# Mutational analysis of a nanobody designed against a dinitrogenase iron-molybdenum cofactor biosynthesis protein

The target was the dinitrogenase iron-molybdenum cofactor biosynthesis protein from Thermoproteaceae.

Target sequence: MKLTVIVDSENRVTGPGEGEYILIYEVNGDAVGLIGKEPNPALQAEMHRGLYALRRVKELGADSLIVSEIGRPGFNLAKSLNLKVYIVPEGVSADDAVKMVISGKVNVANAPTHEHGHHEHGLEFR

Starting nanobody (VHH), numbered sequentially like the target: QVQLVESGGGLAKPGGSLRLSCVATGTLSFIIQMGWYRQAPGKDRELVAEIFNTGSTRYADSVKGRFTISRDDAKNAVYLQMSDLKSEDTAVYYCNIEDVRNSAGGITFDDYWGQGTRVTVSS

Structure prediction before any mutation:
């Protein structure tokens, strides 16, 4: 299976619109390998930044996405794309985050991490 | 050991073209990213262009539309096609690669750098 992580320049987990890179891991049973890295397209968007990241992750053929947070619009998009979302604390290394997910220490997210406010600076209508 | 050898530098006139090449030799596992940096006298090294194993690229604003990066994974090579050269493009150009080793104990990233090739653009 193909597992993606949105990370900063130090390969630490971030939100989908905040990280500089997408890391692509391949998981076969207990075997884990990094198979790809690329710039996060969210950083070139002025609004709906996290949604650009999710669409690119799906274009890369990912089954799963690791991020530190996801808002309602991102969560809804992930569901429509059949993309499993895992929430791992911000600043955790991508390697450790993948290990946490594979070992079952983190479950697939059933809800967005925030629903009470809009923390993005782009044009987002309630 | 990994060695990066740049070539293709030299003297050009404004509006001219050069093509830089960089070939990596030695024991490499998986080259996830290749790039070109440059350093003008008295300035910090800056990113010019980079290309990832997914095919995605990124360019400095100052070279966008004039320079094109490409890679040949069969040869472990990266190229920079430089067109419409300007005097401000004068610098030493460095090849860079990021190699990834996957192991049971974790994932290791190794950065390698070439010794540089000089590009001079003057009338």
């Amino acid at each position: 299976m193909k597992l993606t992580v949105i990370v900063d320049s130090e390969n630490r987990v971030t939100g989908p619109g905040e990280g500089e890179y997408i890391l692509i891991y391949e998981v076969n049973g207990d075997a884990v390998g990094l198979i790809g890295k690329e710039p996060n397209p969210a950083l070139q968007a002025e609004m709906h930044r996290g949604l650009y990241a999710l669409r690119r992750v799906k274009e890369l053929g990912a089954d799963s996405l690791i991020v530190s947070e996801i808002g309602r619009p991102g969560f809804n998009l992930a569901k429509s794309l059949n993309l499993k979302v895992y929430i791992v604390p911000e600043g955790v290394s991508a390697d450790d985050a993948v290990k946490m997910v594979i070992s079952g220490k983190v479950n697939v997210a059933n809800a967005p991490t925030h629903e009470h406010g809009h923390h993005e600076h782009g044009l987002e209508f309630r | 050991q990994v060695q990066l050898v740049e070539s293709g530098g030299g003297l050009a006139k404004p509006g001219g073209s050069l093509r830089l090449s960089c070939v990596a030799t030695g024991t490499l596992s998986f080259i996830i990213q290749m790039g070109w940096y440059r350093q003008a006298p008295g300035k910090d090294r800056e990113l010019v262009a980079e290309i990832f194993n997914t095919g995605s690229t990124r360019y400095a604003d100052s070279v966008k539309g004039r320079f094109t990066i490409s890679r040949d994974d069969a040869k472990n090579a990266v190229y920079l096609q430089m067109s419409d050269l300007k005097s401000e493009d004068t610098a030493v150009y460095y090849c860079n690669i990021e190699d990834v080793r996957n192991s049971a104990g974790g994932i290791t990233f190794d950065d390698y750098w070439g010794q540089g090739t000089r590009v001079t653009v003057s009338s």

All structures and effects on binding were computational predictions, and none was measured.

## I32F

The CDR1 mutant I32F ranked about the same as the starting design. Binder I32 lay against target L34, G36 and K37, and phenylalanine kept these contacts while also reaching target I35. The wider coverage of this strand brought no evident advantage, and the mutation was not kept.

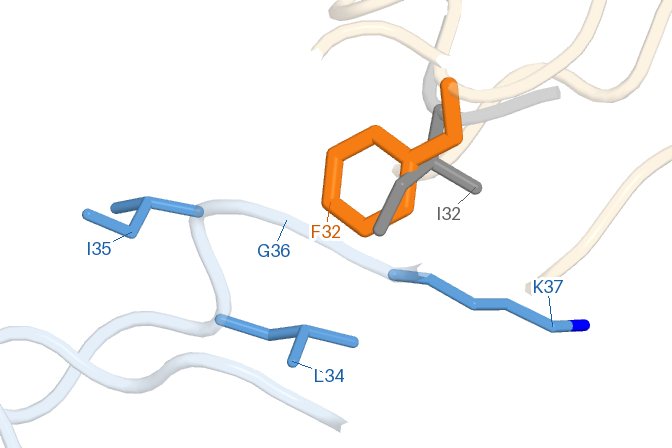
I32F is shown with target L34, I35, G36 and K37, with the old side chain in gray, the new one in orange and target residues in blue. Each close-up shows one of several predicted models, with close polar atoms joined by dashes; the description keeps to bonds found in a majority of the models.

## F30Y

F30Y, also in CDR1, ranked worse than the starting design. Tyrosine preserved the packing of phenylalanine against target I35 and added a hydrogen bond to that residue's backbone, but binder N53 lost its hydrogen bond to the backbone of target K37. The new bond may have come at the expense of a more useful one, and the mutation was dropped.

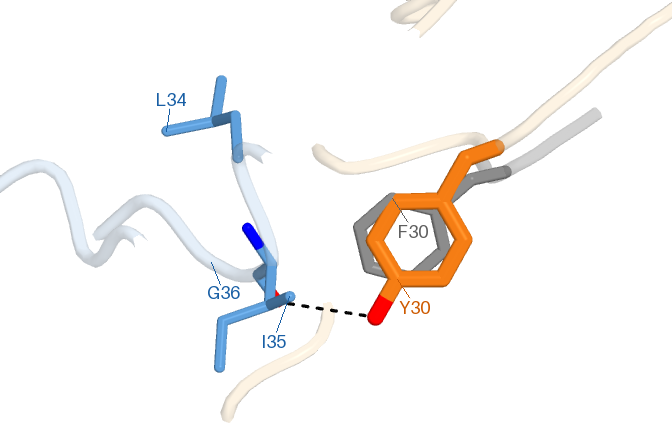
F30Y is shown beside target L34, I35 and G36.

## N53K+R58K

The CDR2 double mutant N53K+R58K ranked far worse, leaving the starting design as the running best. Binder N53 had hydrogen-bonded to the backbone of target I35 and K37, while binder R58 had formed a salt bridge with target E20 and a hydrogen bond with target Y21. The mutant could not be placed reliably on the target. Lysine probably reproduced neither the short amide of asparagine nor the flat guanidinium of arginine, although the effects of the two mutations could not be separated.

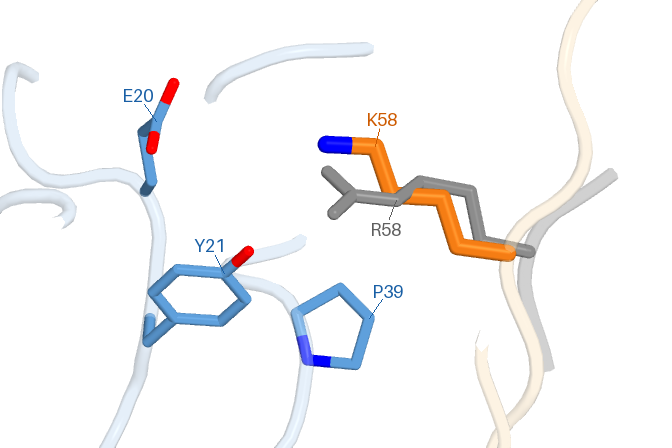
The R58K mutation is shown with target E20, Y21 and P39.

## S56I+I107F

Combining S56I in CDR2 with I107F in CDR3 gave a mutant that ranked worse and was discarded. Isoleucine at position 56 gave up the serine's hydrogen bond to target E38 and lay against target E38, P39 and R56. At position 107, phenylalanine still touched target L34 but exchanged target Y25 for D95. Both mutations brought hydrophobic bulk next to charged residues, and either could have been responsible.

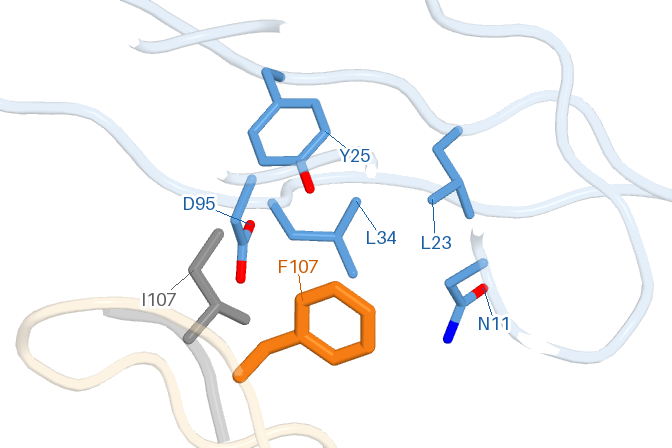
I107F is shown among target N11, L23, Y25, L34 and D95.

## Q33M

Q33M, in CDR1, ranked better and became the running best. Neither glutamine nor methionine made a persistent contact with the target, so the contacts did not explain the gain. An effect on the nanobody's own loop packing was one possibility.

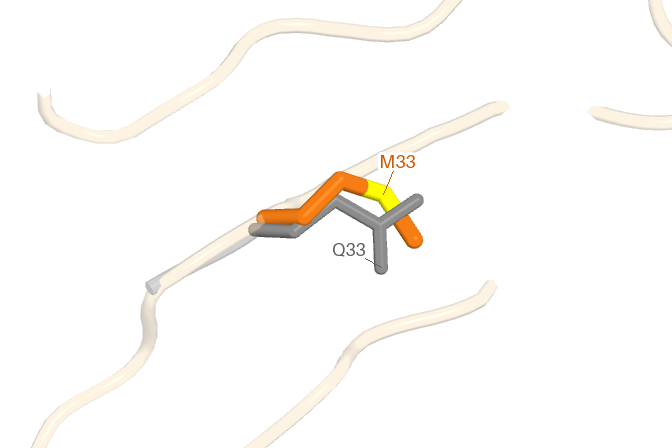
Q33M is shown with no target residue near enough to be drawn.

## R58D

On the Q33M background, the CDR2 mutation R58D ranked far worse and was rejected. In the running best, the arginine hydrogen-bonded to target Y21 and rested against target P39, whereas the aspartate mutant yielded no dependable model of the complex. The short acidic side chain probably fell short of these partners and may have been repelled by target E20.

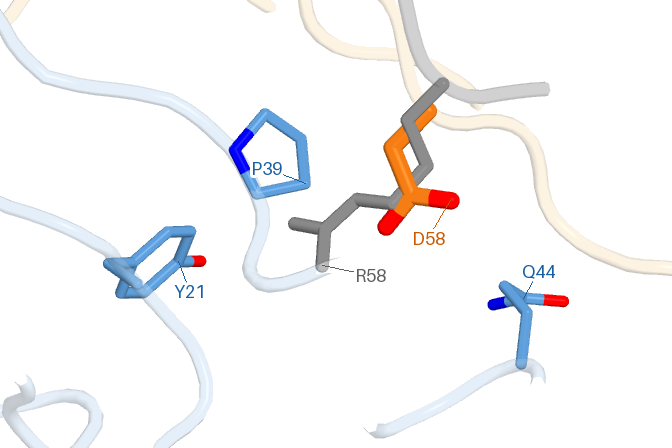
R58D is shown near target Y21, P39 and Q44.

## T54S

The ranking was essentially unchanged by T54S in CDR2, and threonine was retained. Threonine had packed against and hydrogen-bonded to target E38, but serine made no lasting contact, and binder S56 also let go of that glutamate. Meanwhile, binder M33 and E50 came against target Y21, the latter with a hydrogen bond. These gains may have offset the losses.

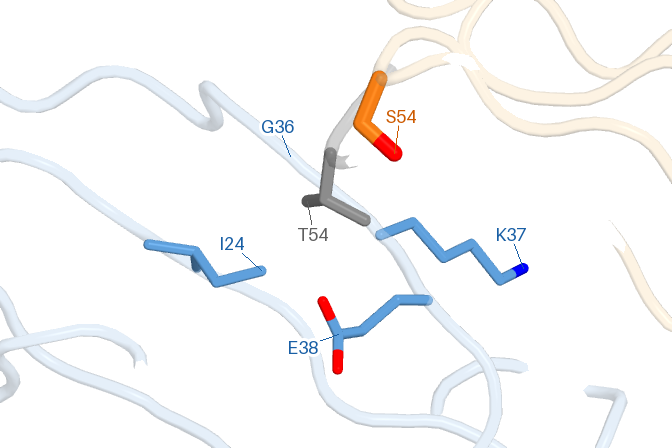
T54S is shown with target I24, G36, K37 and E38.

## F30L+I32V

The CDR1 pair F30L+I32V ranked better and joined Q33M in the running best. Leucine maintained the contact with target I35, while valine kept target K37 but no longer reached target L34 or G36. In CDR3, binder E98 gained packing against target K37, and binder F109 against target N11. Smaller hydrophobic side chains in CDR1 may have let CDR3 settle closer, but neither mutation could be credited alone.

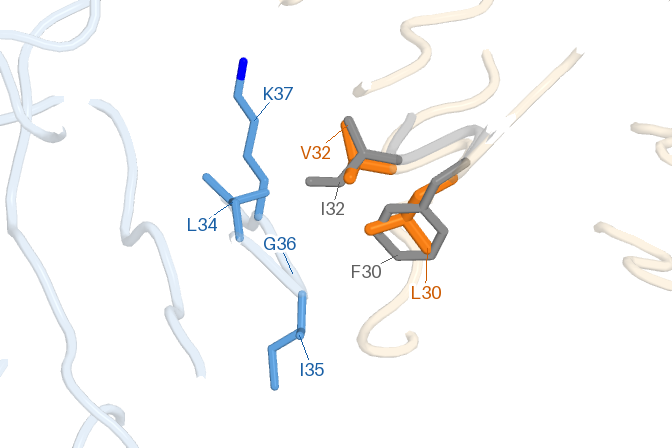
F30L+I32V is shown along target L34, I35, G36 and K37.

## F52E

With F52E in CDR2, the design ranked far worse, and the mutation was not adopted. The phenylalanine ring had covered a patch formed by target Y21, K37, E38 and P39, and with glutamate no reliable binding mode was predicted. Loss of the broad packing surface and a negative charge beside target E38 were both plausible causes.

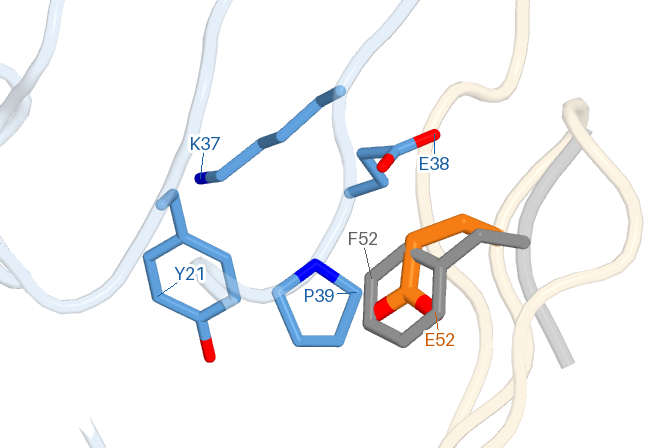
F52E is shown facing target Y21, K37, E38 and P39.

## E98Y

The CDR3 mutant E98Y ranked far worse than the running best and was set aside. Binder E98 had lain against target K37 and formed a salt bridge with it, whereas the mutant's position on the target was uncertain. This suggested that the lysine needed an acidic partner, although the bulk of tyrosine may also have interfered.

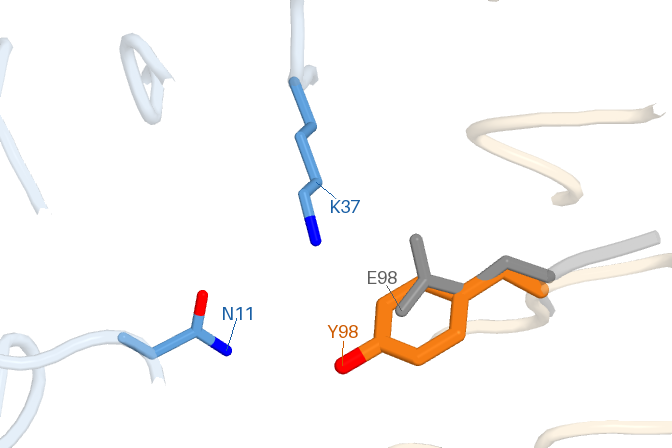
E98Y is shown with target N11 and K37.

## S56Q

S56Q, in CDR2, ranked level with the running best and was not carried forward. Glutamine still touched target E38 and reached target R56, but lacked the serine's hydrogen bond to the glutamate. Packing was also lost between binder R58 and target P39, and between binder E98 and target K37. The serine's hydrogen bond thus appeared dispensable.

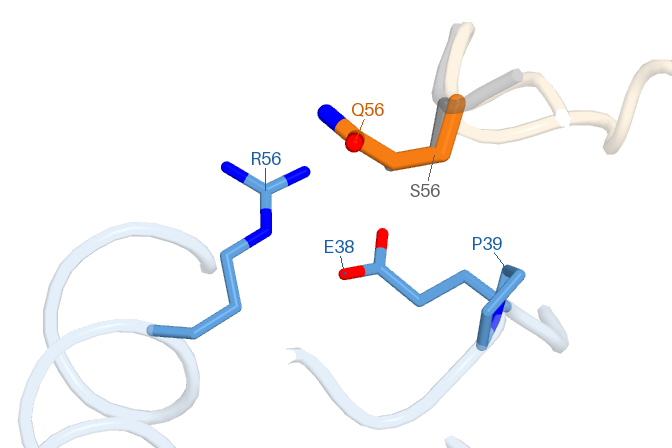
S56Q is shown beside target E38, P39 and R56.

## G106A

G106A in CDR3 made no appreciable difference to the ranking, so glycine stayed. Glycine had only grazed target D95, and alanine had no consistent partner. A backbone hydrogen bond appeared from binder G105 to target K99, without a discernible benefit.

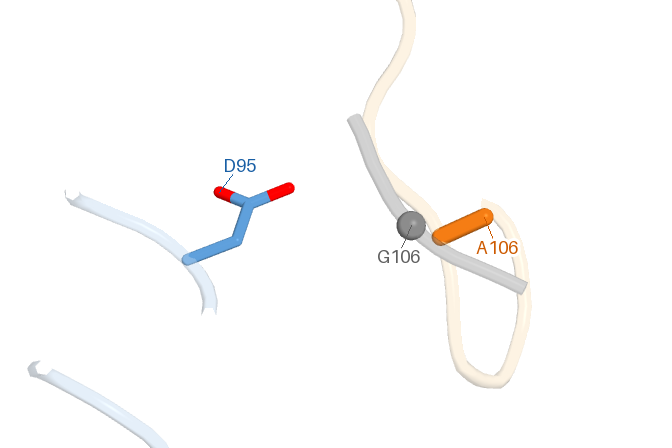
G106A is shown near target D95.

## G106V

G106V, at the same position, ranked about the same as the running best and was not kept. The marginal contact of glycine with target D95 gave way to no stable contact for valine. Tolerance of both alanine and valine suggested that this position contributed little to the interface.

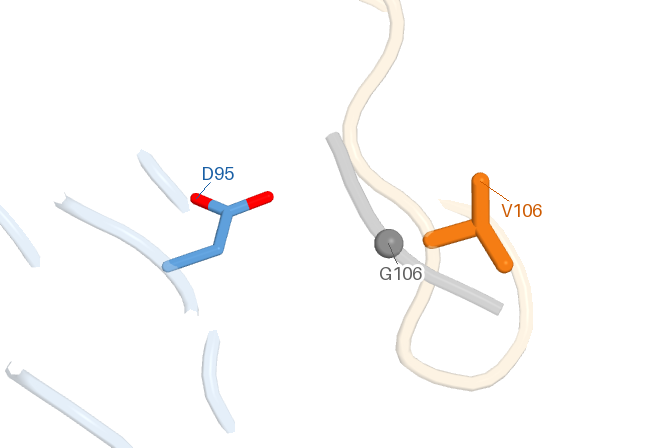
G106V is shown with target D95.

## F52Y

The CDR2 mutation F52Y ranked better and was added to the running best. Tyrosine covered the same target residues as phenylalanine, namely Y21, K37, E38 and P39, while binder S56 lost its hydrogen bond to target E38. No new contact accounted for the improvement. The hydroxyl may have suited this partly charged patch while the ring preserved the packing.

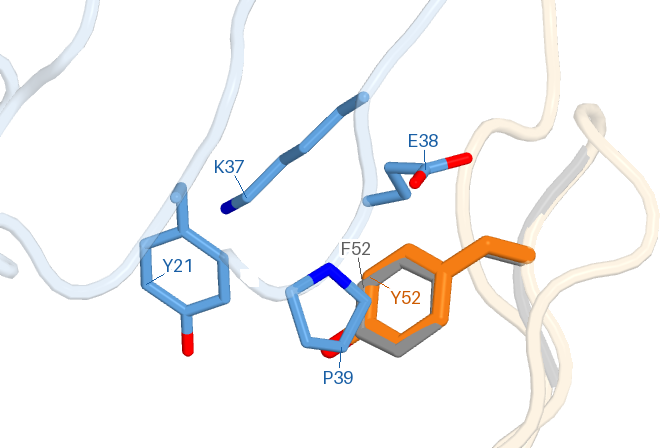
F52Y is shown against target Y21, K37, E38 and P39.

## R58N

R58N, in CDR2, ranked worse, and arginine was retained. Its salt bridge with target E20, hydrogen bond with target Y21 and packing against target P39 all disappeared, as asparagine found no steady partner. Binder Y52 also lost target Y21, although binder L30 gained target L34. Together with R58D, this suggested that both reach and charge mattered, with a short neutral residue costing less than a short acidic one.

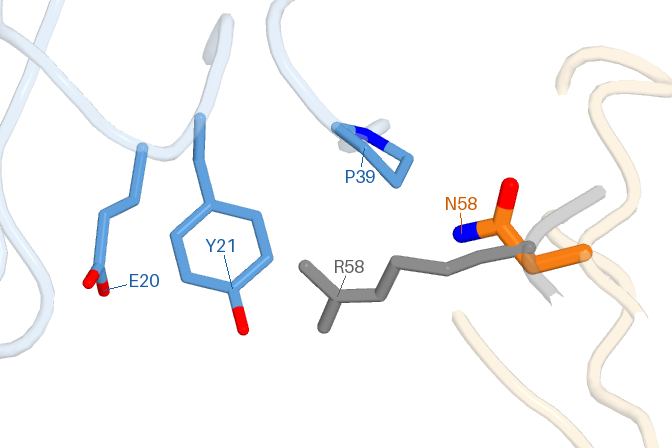
R58N is shown with target E20, Y21 and P39.

## Y52L+V100L

Y52L+V100L, spanning CDR2 and CDR3, ranked far worse and left the running best unchanged. Binder Y52 had rested on target Y21, K37, E38 and P39, and binder V100 on target L34, but the mutant complex could not be modelled with confidence. Loss of the aromatic ring was a cause consistent with F52E and F52Y, though crowding by leucine at position 100 could not be excluded.

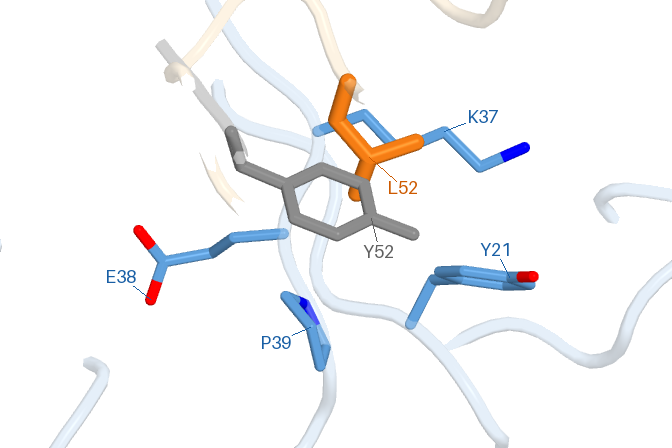
The Y52L mutation is shown with target Y21, K37, E38 and P39.

## Final design: F30L+I32V+Q33M+F52Y

The best design overall carried F30L+I32V+Q33M+F52Y. It ranked far better than the starting nanobody, and its interface was predicted with confidence.

Final sequence: QVQLVESGGGLAKPGGSLRLSCVATGTLSLIVMMGWYRQAPGKDRELVAEIYNTGSTRYADSVKGRFTISRDDAKNAVYLQMSDLKSEDTAVYYCNIEDVRNSAGGITFDDYWGQGTRVTVSS

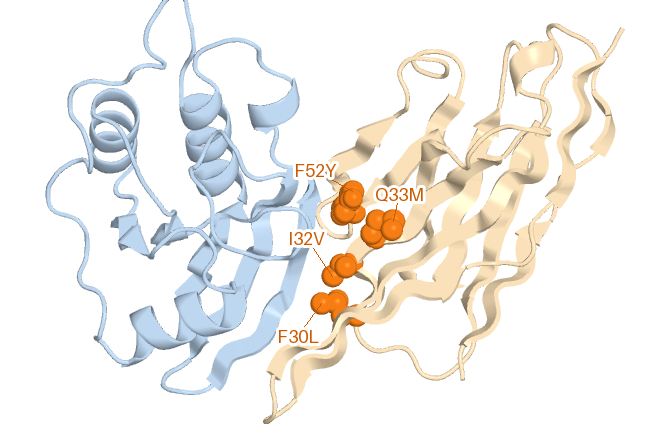
The whole final complex is shown with the target in pale blue, the binder in pale orange and the side chains that differ from the start as orange spheres.

## What the predictions favored

The predictions favored a binder that followed the target strand from G33 to P39 and reached the neighboring E20 and Y21. The clearest preferences in the binder were an aromatic ring at position 52, with tyrosine ahead of phenylalanine, arginine at 58 facing target E20 and Y21, and glutamate at 98 paired with target K37. In CDR1, they favored the smaller aliphatic pair L30 and V32, along with methionine at 33, whose role remained unexplained.

In the final model, binder N53 and N102 hydrogen-bonded to the target backbone, and binder V100, I107 and F109 formed a hydrophobic group around target L34, although none of these was tested alone. Binder positions 54, 56 and 106 tolerated the single mutations tried, without gain. The changes to avoid were acidic residues at 52 or 58, a short side chain at 58, and tyrosine at 30 or 98, as well as the pairs N53K+R58K, S56I+I107F and Y52L+V100L. Added bulk or an extra hydrogen bond did not by itself ensure better predicted binding.